The site on TeaD, a TRAP-T-associated universal stress protein, poses a mixed chemical problem. Hydrophobic side chains lie among polar ones and exposed backbone, so a binder has to cover greasy surface without burying hydrogen-bonding groups unpaired. Here the binder is a nanobody, and each mutant is compared with the parent, meaning the best design so far. All structures and binding effects come from computation, not measurement.

Target sequence: MYEKILLATDGSENARRAAGEAVRLAKQLSSQVILVYIFSNPPSQSRMAKANFDVHSILEEDAKIAIKDTIDLFEAEALPYTLKVGIGDPAAEITDIAGKENADLVVIGSRGLGAIKGAVIGSVSQKVASRVTCPIMIVK

Starting nanobody: EVQLVESGGGLVQPGRSLTLSCAASGFIFSTGVAGWYRQAPGKQRELVAAIFFSIGYYADSVKGRFTISRDNAKNSIYLQMNSLRPEDTALYYCAAQGPTEPPRYWGQGTQVTVSS

Predicted starting complex, target first:
């Protein structure tokens, strides 16, 4: 059960708490974890030109910096993971990746960067919950 | 399987226009980076134009003369080349890459020759 867990993170404090829960589950269940980080904006034209427009490599490196704390948690526990990145609407991208990867569980923070102040569950988390076909864990 | 198929190349006189087309199968242009590169004999392949979402990027040598566009319904990209010059002569390639996948995909190329 829960062989493949998708952890969606934006590097926020709430997302770091969600990462902690995903680590706990993955340890107990021996799960594979897919770390997903979605950028709002593409890289600058200058950066892309230097990388010969290999956008994936730029995004992968930037994501590793942005979620270093989360990656460190997985590596400290010797837990396997795969990093996936995207650009665009977070809810759409997370949902698409969950489907393509056949995720058995989605773990996401209740709020992220840009959440409406005072809201209990941010719009990205609500949209993902309404769209994915597997169980979802929203971590407060 | 991803396939990118270019069309629209040919021989044209200086100052004239051409439109290149690239149709994709197995890849959705709106989900990643798409663009046009060119390679003249004895030179390295160079960026001509690229499109991210709704934002276009252009090499300095073609700014104001070339326009990249994307038709999401036809899953195609285009390069409108105006005021063509002999130095635009090259093999033009369509390219695409998704942010969640490492491979970059290339078409076979279409020749553009600008000559009197």
């Amino acid at each position: 059960m829960y062989e493949k867990i998708l952890l969606a993170t934006d590097g926020s404090e709430n997302a770091r708490r969600a990462a902690g829960e995903a680590v706990r589950l993955a340890k107990q269940l021996s799960s594979q974890v897919i770390l997903v980080y979605i950028f709002s904006n593409p890289p600058s034209q200058s950066r892309m030109a230097k990388a010969n427009f290999d956008v994936h490599s730029i995004l992968e490196e930037d994501a590793k910096i942005a979620i270093k704390d989360t990656i460190d948690l997985f590596e400290a526990e010797a837990l396997p993971y795969t990093l996936k990145v995207g650009i665009g609407d977070p809810a759409a991208e997370i949902t698409d990746i969950a489907g393509k990867e056949n995720a058995d569980l989605v773990v996401i923070g209740s709020r992220g960067l840009g959440a409406i102040k005072g809201a209990v569950i941010g719009s990205v988390s609500q949209k993902v919950a309404s769209r994915v076909t597997c169980p979802i864990m929203i971590v407060k | 399987e991803v396939q990118l198929v270019e069309s629209g190349g040919g021989l044209v006189q200086p100052g004239r226009s051409l439109t290149l087309s690239c149709a994709a199968s197995g890849f959705i242009f709106s989900t990643g980076v798409a663009g046009w590169y060119r390679q003249a004999p004895g030179k390295q392949r160079e960026l001509v134009a690229a499109i991210f979402f709704s934002i276009g990027y252009y090499a300095d040598s073609v700014k104001g003369r070339f326009t990249i566009s994307r038709d999401n319904a036809k899953n195609s990209i285009y390069l409108q080349m105006n005021s063509l010059r002999p130095e635009d002569t090259a093999l033009y390639y369509c390219a695409a890459q998704g942010p969640t996948e490492p491979p970059r995909y290339w078409g076979q190329g279409t020749q553009v020759t600008v000559s009197s």

### Mutant 1: P99A

Pro99 in the binder's CDR3 rests against target Ile87. The computed result for P99A is weaker binding. No reliable pose emerges, but alanine may lack both the ring's packing surface and its restraint on the loop.

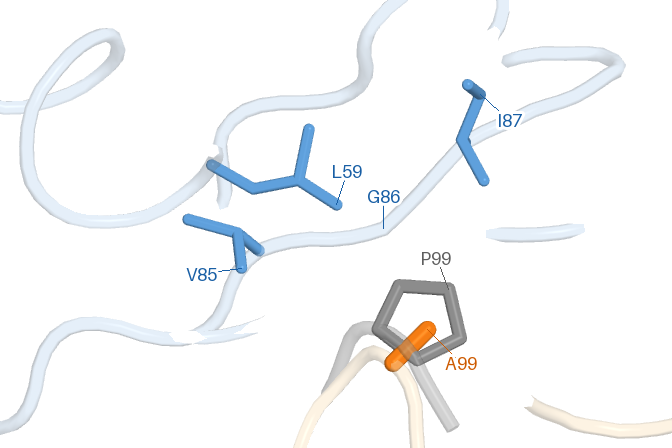
P99A near target Leu59, Val85, Gly86 and Ile87, with the old side chain gray, the new one orange and target residues blue. Each close-up shows one of several predicted models, with close polar atoms joined by dashes; the text follows the consensus of the predictions, so the two can differ.

### Mutant 2: Q97V/T100A/E101H

In CDR3, Gln97 hydrogen-bonds to target Asp54 and the Val55 backbone, Thr100 meets target Val85, and Glu101 grazes target His56. This mutant is predicted to grip the target worse. Its placement is uncertain. Valine cannot make glutamine's side-chain hydrogen bonds, though any of the substitutions could contribute.

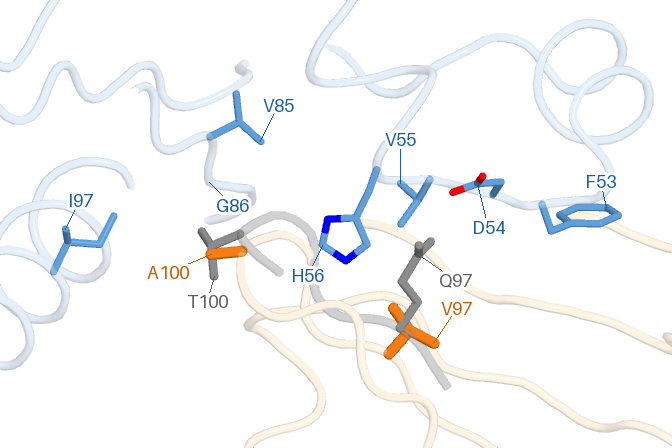
T100A and Q97V near target Asp54, Val55, His56 and Val85.

### Mutant 3: V33A

Val33 in CDR1 touches target Phe53 and Val55. With V33A, the modelled binder holds the target more firmly and becomes the parent. Ala33 keeps only the Val55 contact, while binder Gln97 gains packing against target His56. The smaller side chain may let its neighbours settle closer.

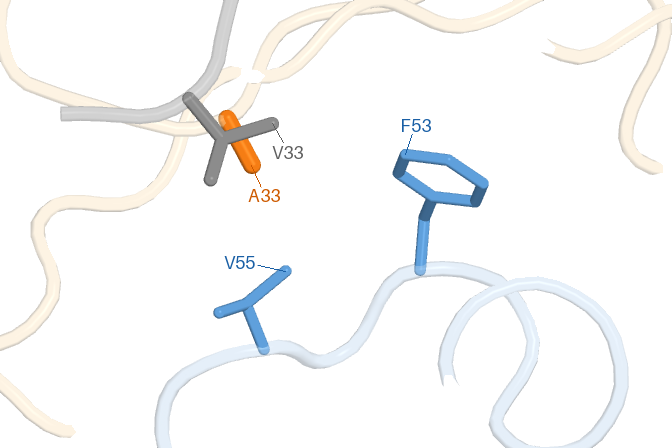
V33A beside target Phe53 and Val55.

### Mutant 4: R104L

Arg104 in CDR3 hydrogen-bonds to the backbone of target Asn52 and lies against Asp54. Binding is computed to weaken with R104L. Leucine finds no lasting contact, and binder Tyr57 loses target Gln45. Removing a positively charged donor beside an aspartate is the likely cost.

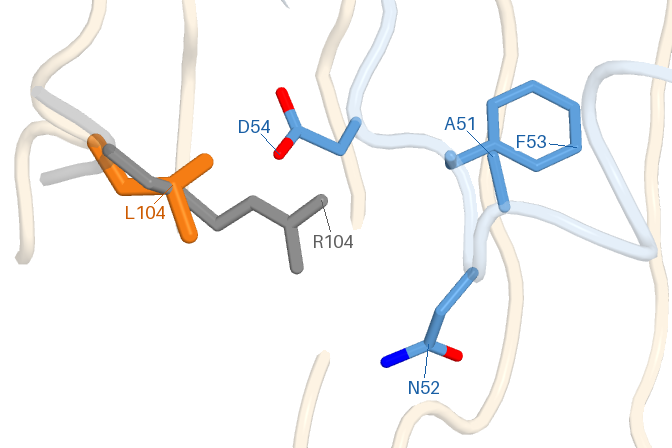
R104L near target Asn52, Phe53 and Asp54.

### Mutant 5: G98R

Gly98 in CDR3 only brushes target His56. With G98R, the predicted grip improves, and the substitution is carried forward. Arginine hardly touches the target either, but the backbone of binder Glu101 gains a hydrogen bond to His56. The benefit may be indirect, since replacing glycine restricts a loop's shape.

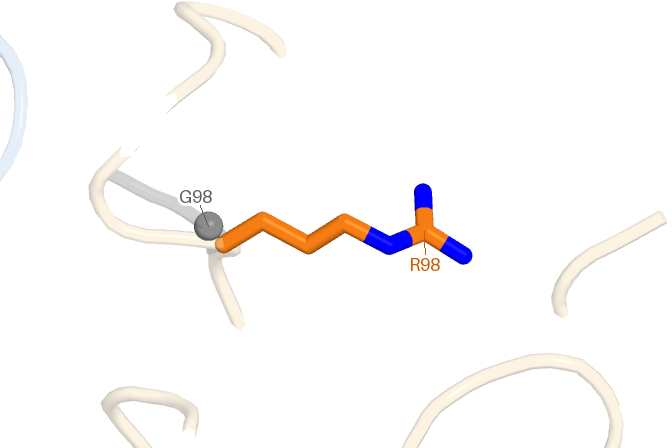
G98R, with no target residue close enough to draw.

### Mutant 6: F52W/I55W/Y57F

In CDR2, Phe52 covers target Pro42, Met48, Val55 and Ile87. Binder Ile55 meets target Pro42, Gln45 and Met48, and binder Tyr57 meets target Gln45, Ala49 and Phe53. The mutant is expected to hold the target less firmly. Trp52 reaches more residues, but binder Gly56 loses its backbone bond to target Gln45, and CDR3 loses packing on target Asp54 and Ile87. The added bulk may displace its neighbours.

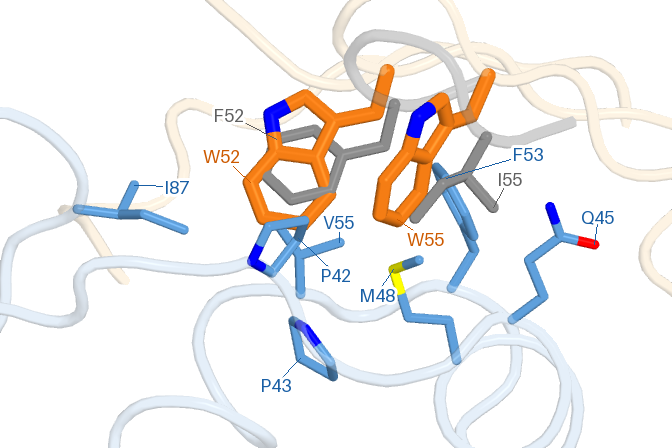
F52W and I55W near target Pro42, Gln45, Met48, Val55 and Ile87.

### Mutant 7: F52D/Y57W/P102K

Binder Phe52 and Tyr57 cover that largely hydrophobic patch, while Pro102 in CDR3 leans on target His56. The prediction is far weaker binding, with no dependable pose. Burying aspartate among nonpolar groups is a plausible penalty, although it is not tested alone.

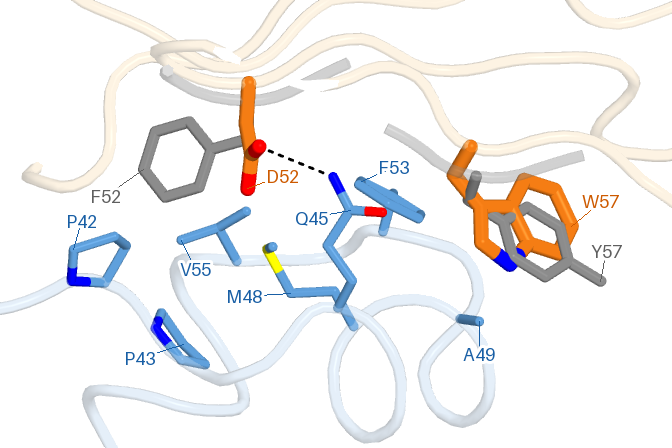
F52D and Y57W near target Pro42, Gln45, Met48, Phe53 and Val55.

### Mutant 8: E101T

Binder Glu101 hydrogen-bonds to target His56 through its backbone. With E101T, the modelled grip is about the same, and the parent keeps glutamate. Threonine makes the same bond, which probably explains the tolerance.

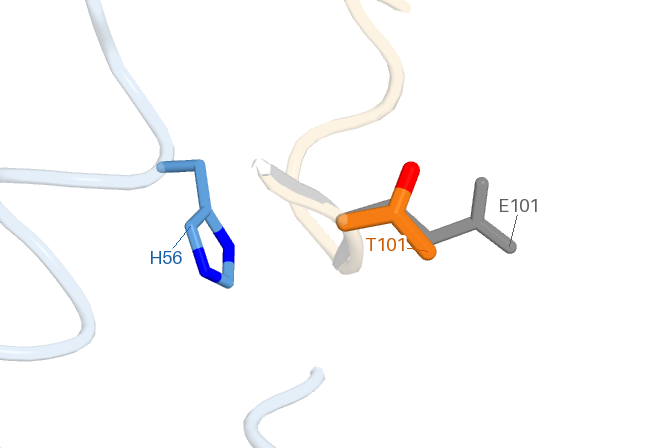
E101T beside target His56.

### Mutant 9: I55S/P99M/T100W

Binder Ile55 covers target Pro42, Gln45 and Met48. In CDR3, Pro99 meets target Ile87 and bonds through its backbone to His56, while Thr100 skims the surface. This mutant is predicted to hold less firmly. Ser55 has no stable contact, Met99 reaches target Leu59 and Gly86 but loses the His56 bond, and Trp100 remains peripheral. The new packing apparently fails to repay the losses.

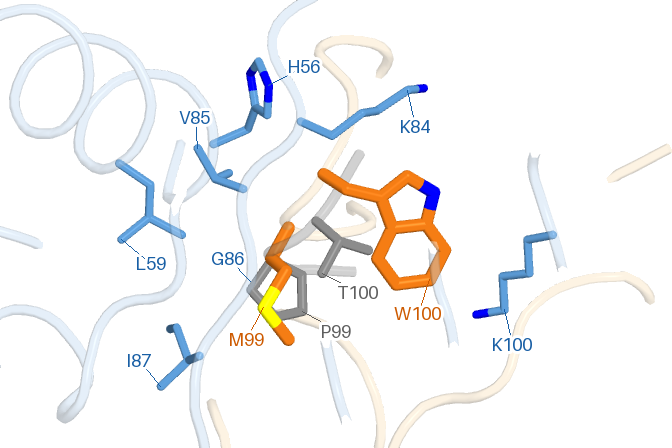
P99M and T100W near target His56, Leu59, Val85, Gly86 and Ile87.

### Mutant 10: Q97P

Binder Gln97 hydrogen-bonds to target Asp54 and the backbones of Val55 and His56. Computed binding is far weaker for Q97P. The pose is unresolved, but proline cannot supply those side-chain bonds and may also distort CDR3.

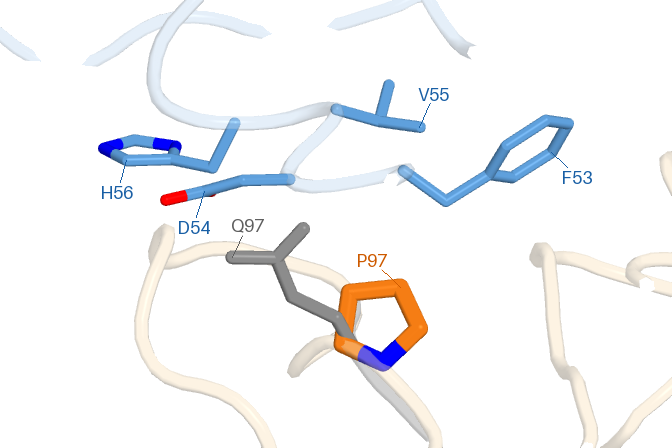
Q97P laid onto the parent's pose, near target Phe53, Asp54, Val55 and His56.

### Mutant 11: F53Y

The binder's own Phe53, in CDR2, touches target Pro42. With F53Y, the predicted grip is essentially unchanged, so the parent stays. Tyrosine lies against target Ile87 instead, seemingly an even trade.

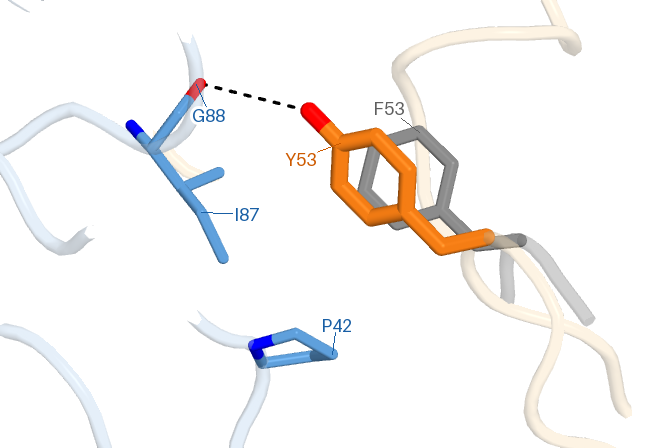
F53Y near target Pro42, Ile87 and Gly88.

### Mutant 12: P99W

Binder Pro99 sits on target Ile87, its backbone bonded to His56. With P99W, the binder is expected to hold far less firmly. Tryptophan touches target Leu59 and Ile87 but drops the hydrogen bond. Binder Leu47 and Ile55 also lose target Asn52 and Met48, respectively, suggesting that the large ring disturbs the wider fit.

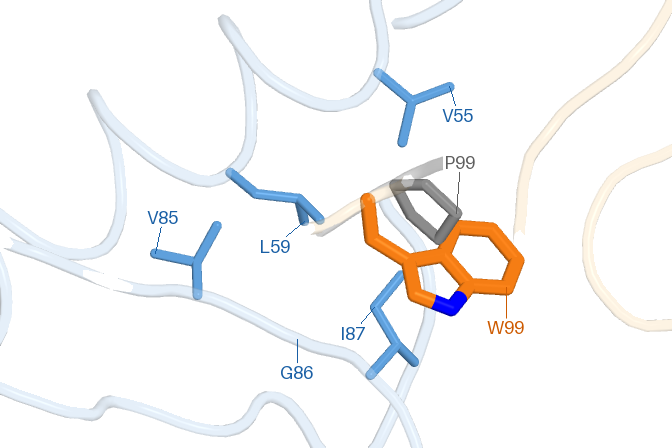
P99W near target Val55, Leu59 and Ile87.

### Mutant 13: R104N

Binder Arg104 spans target Asp54 and the Asn52 backbone. R104N gives weaker computed binding. Like leucine, asparagine makes no persistent contact, and binder Tyr57 again loses target Gln45. Polarity seems insufficient without arginine's reach or charge.

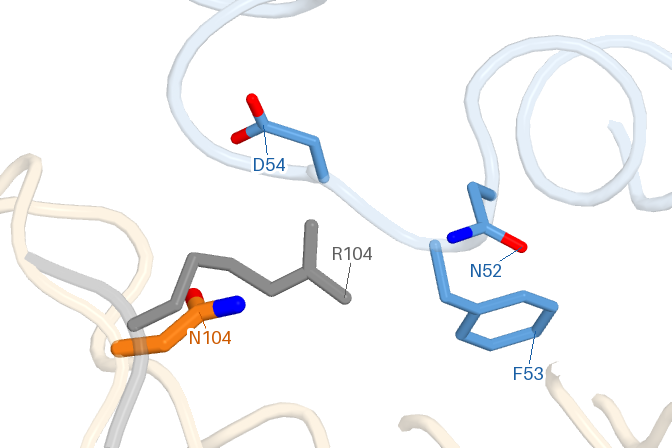
R104N near target Asn52, Phe53 and Asp54.

### Mutant 14: R98K/E101R/R104Y

In CDR3, Arg98 grazes target His56, Glu101 bonds to it through the backbone, and Arg104 engages target Asn52 and Asp54. The predicted grip is far worse, and no pose can be trusted. Losing Arg104 is a reasonable suspect given its single mutants, though the other substitutions may add to the damage.

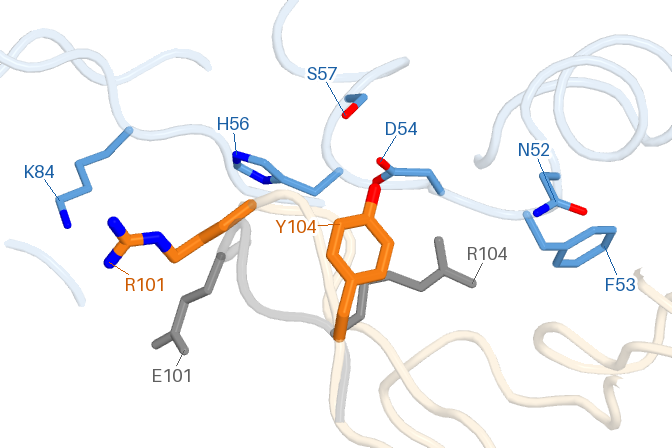
R104Y and E101R laid onto the parent's pose, near target Asn52, Asp54 and His56.

### Mutant 15: I55S/P99F/P102S

Binder Ile55 contacts target Pro42, Gln45 and Met48, while the two CDR3 prolines together engage target His56 and Ile87. The modelled hold is far less firm. Phe99 keeps the Ile87 contact and His56 bond, but both serines make only glancing contact, and binder Phe52 loses target Val55. Lost packing and a looser loop could both matter.

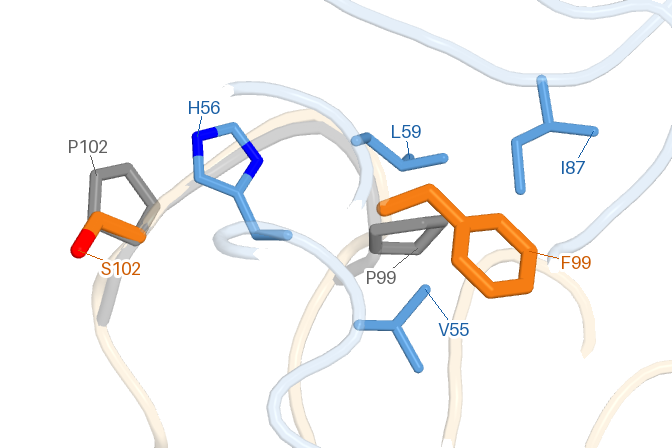
P99F and P102S near target Val55, His56, Leu59 and Ile87.

### Mutant 16: Q97R

Binder Gln97 bonds along target Asp54, Val55 and His56. For Q97R, the computation gives far weaker binding. The nanobody shifts, arginine merely brushes target Phe53 and Val55, and framework Tyr37 and Leu47 lose target Asn52. No salt bridge to Asp54 forms, so glutamine's size and bonding geometry probably matter more than complementary charge.

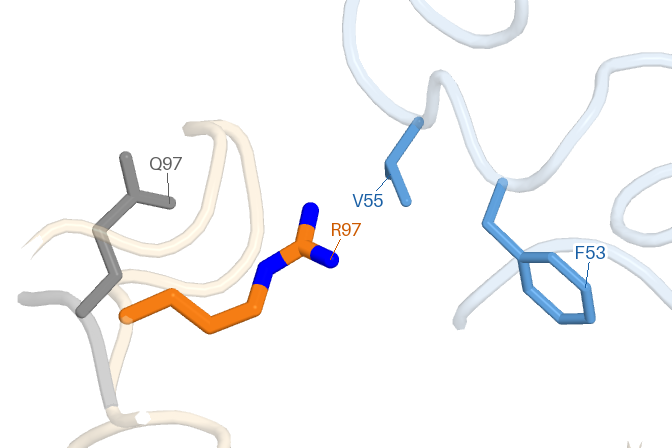
Q97R near target Phe53 and Val55, with the parent laid onto the new pose.

### Mutant 17: F53R/G56I/T100S

Binder Phe53 touches target Pro42, the backbone of binder Gly56 bonds to target Gln45, and binder Thr100 skims target His56, Val85 and Gly86. This mutant is predicted to grip better and becomes the parent. Arg53 hydrogen-bonds to the backbone of target Ile87, while Ile56 and Ser100 preserve the earlier contacts. The new bond may help, but its contribution is not isolated.

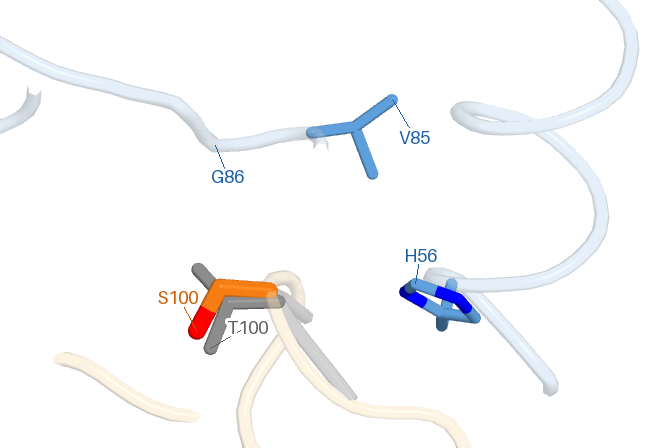
T100S near target His56, Val85 and Gly86.

### Mutant 18: R53S/Y57I/P102I

Binder Arg53 bonds to the target Ile87 backbone, binder Tyr57 covers target Gln45, Ala49 and Phe53, and binder Pro102 meets target His56. The expected hold is far less firm. Both new isoleucines keep their predecessors' partners, but Ser53 disengages and binder Ile56 loses its bond to target Gln45. Those missing hydrogen bonds may explain part of the drop.

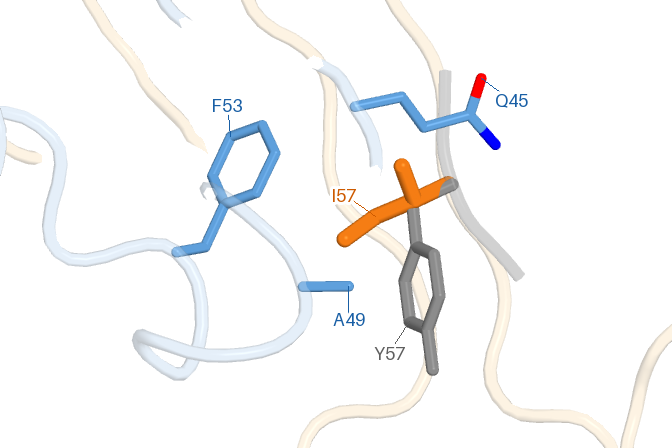
Y57I near target Gln45, Ala49 and Phe53.

### What the predictions favor

The best design is mutant 17, carrying V33A/F53R/G56I/G98R/T100S, with far better predicted binding than the starting nanobody.

Final sequence: EVQLVESGGGLVQPGRSLTLSCAASGFIFSTGAAGWYRQAPGKQRELVAAIFRSIIYYADSVKGRFTISRDNAKNSIYLQMNSLRPEDTALYYCAAQRPSEPPRYWGQGTQVTVSS

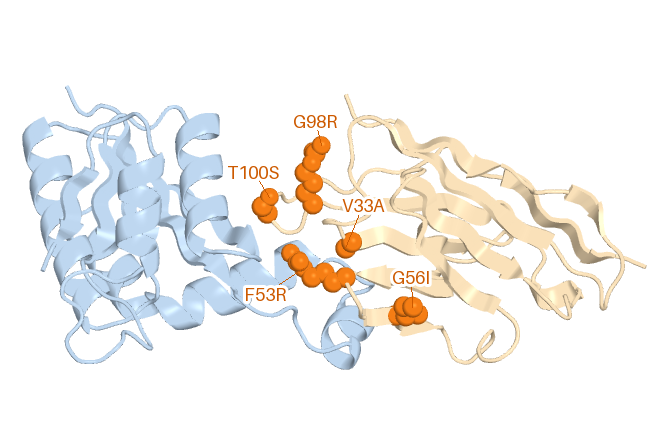
The final complex, with the target pale blue, the binder pale orange and side chains that differ from the start as orange spheres.

For the target's stretch from Asn52 to His56, the predictions favor well-placed hydrogen-bonding side chains: glutamine at binder position 97 and arginine at 104, supported by framework Tyr37. Proline is preferred at binder position 99, where both smaller and larger replacements fare worse. Binder Pro102 also packs against the target, though it is never changed alone, while position 101 bonds through its backbone and accepts threonine.

Over the hydrophobic patch, the models favor keeping binder Phe52, Ile55 and Tyr57, judged from combined substitutions, with a small alanine at 33. They also prefer arginine to glycine at 98, and Arg53, Ile56 and Ser100 as a set. They argue against crowding CDR2 or position 99 with tryptophan, putting charge at position 52, or giving up the hydrogen bonds of Gln97 and Arg104.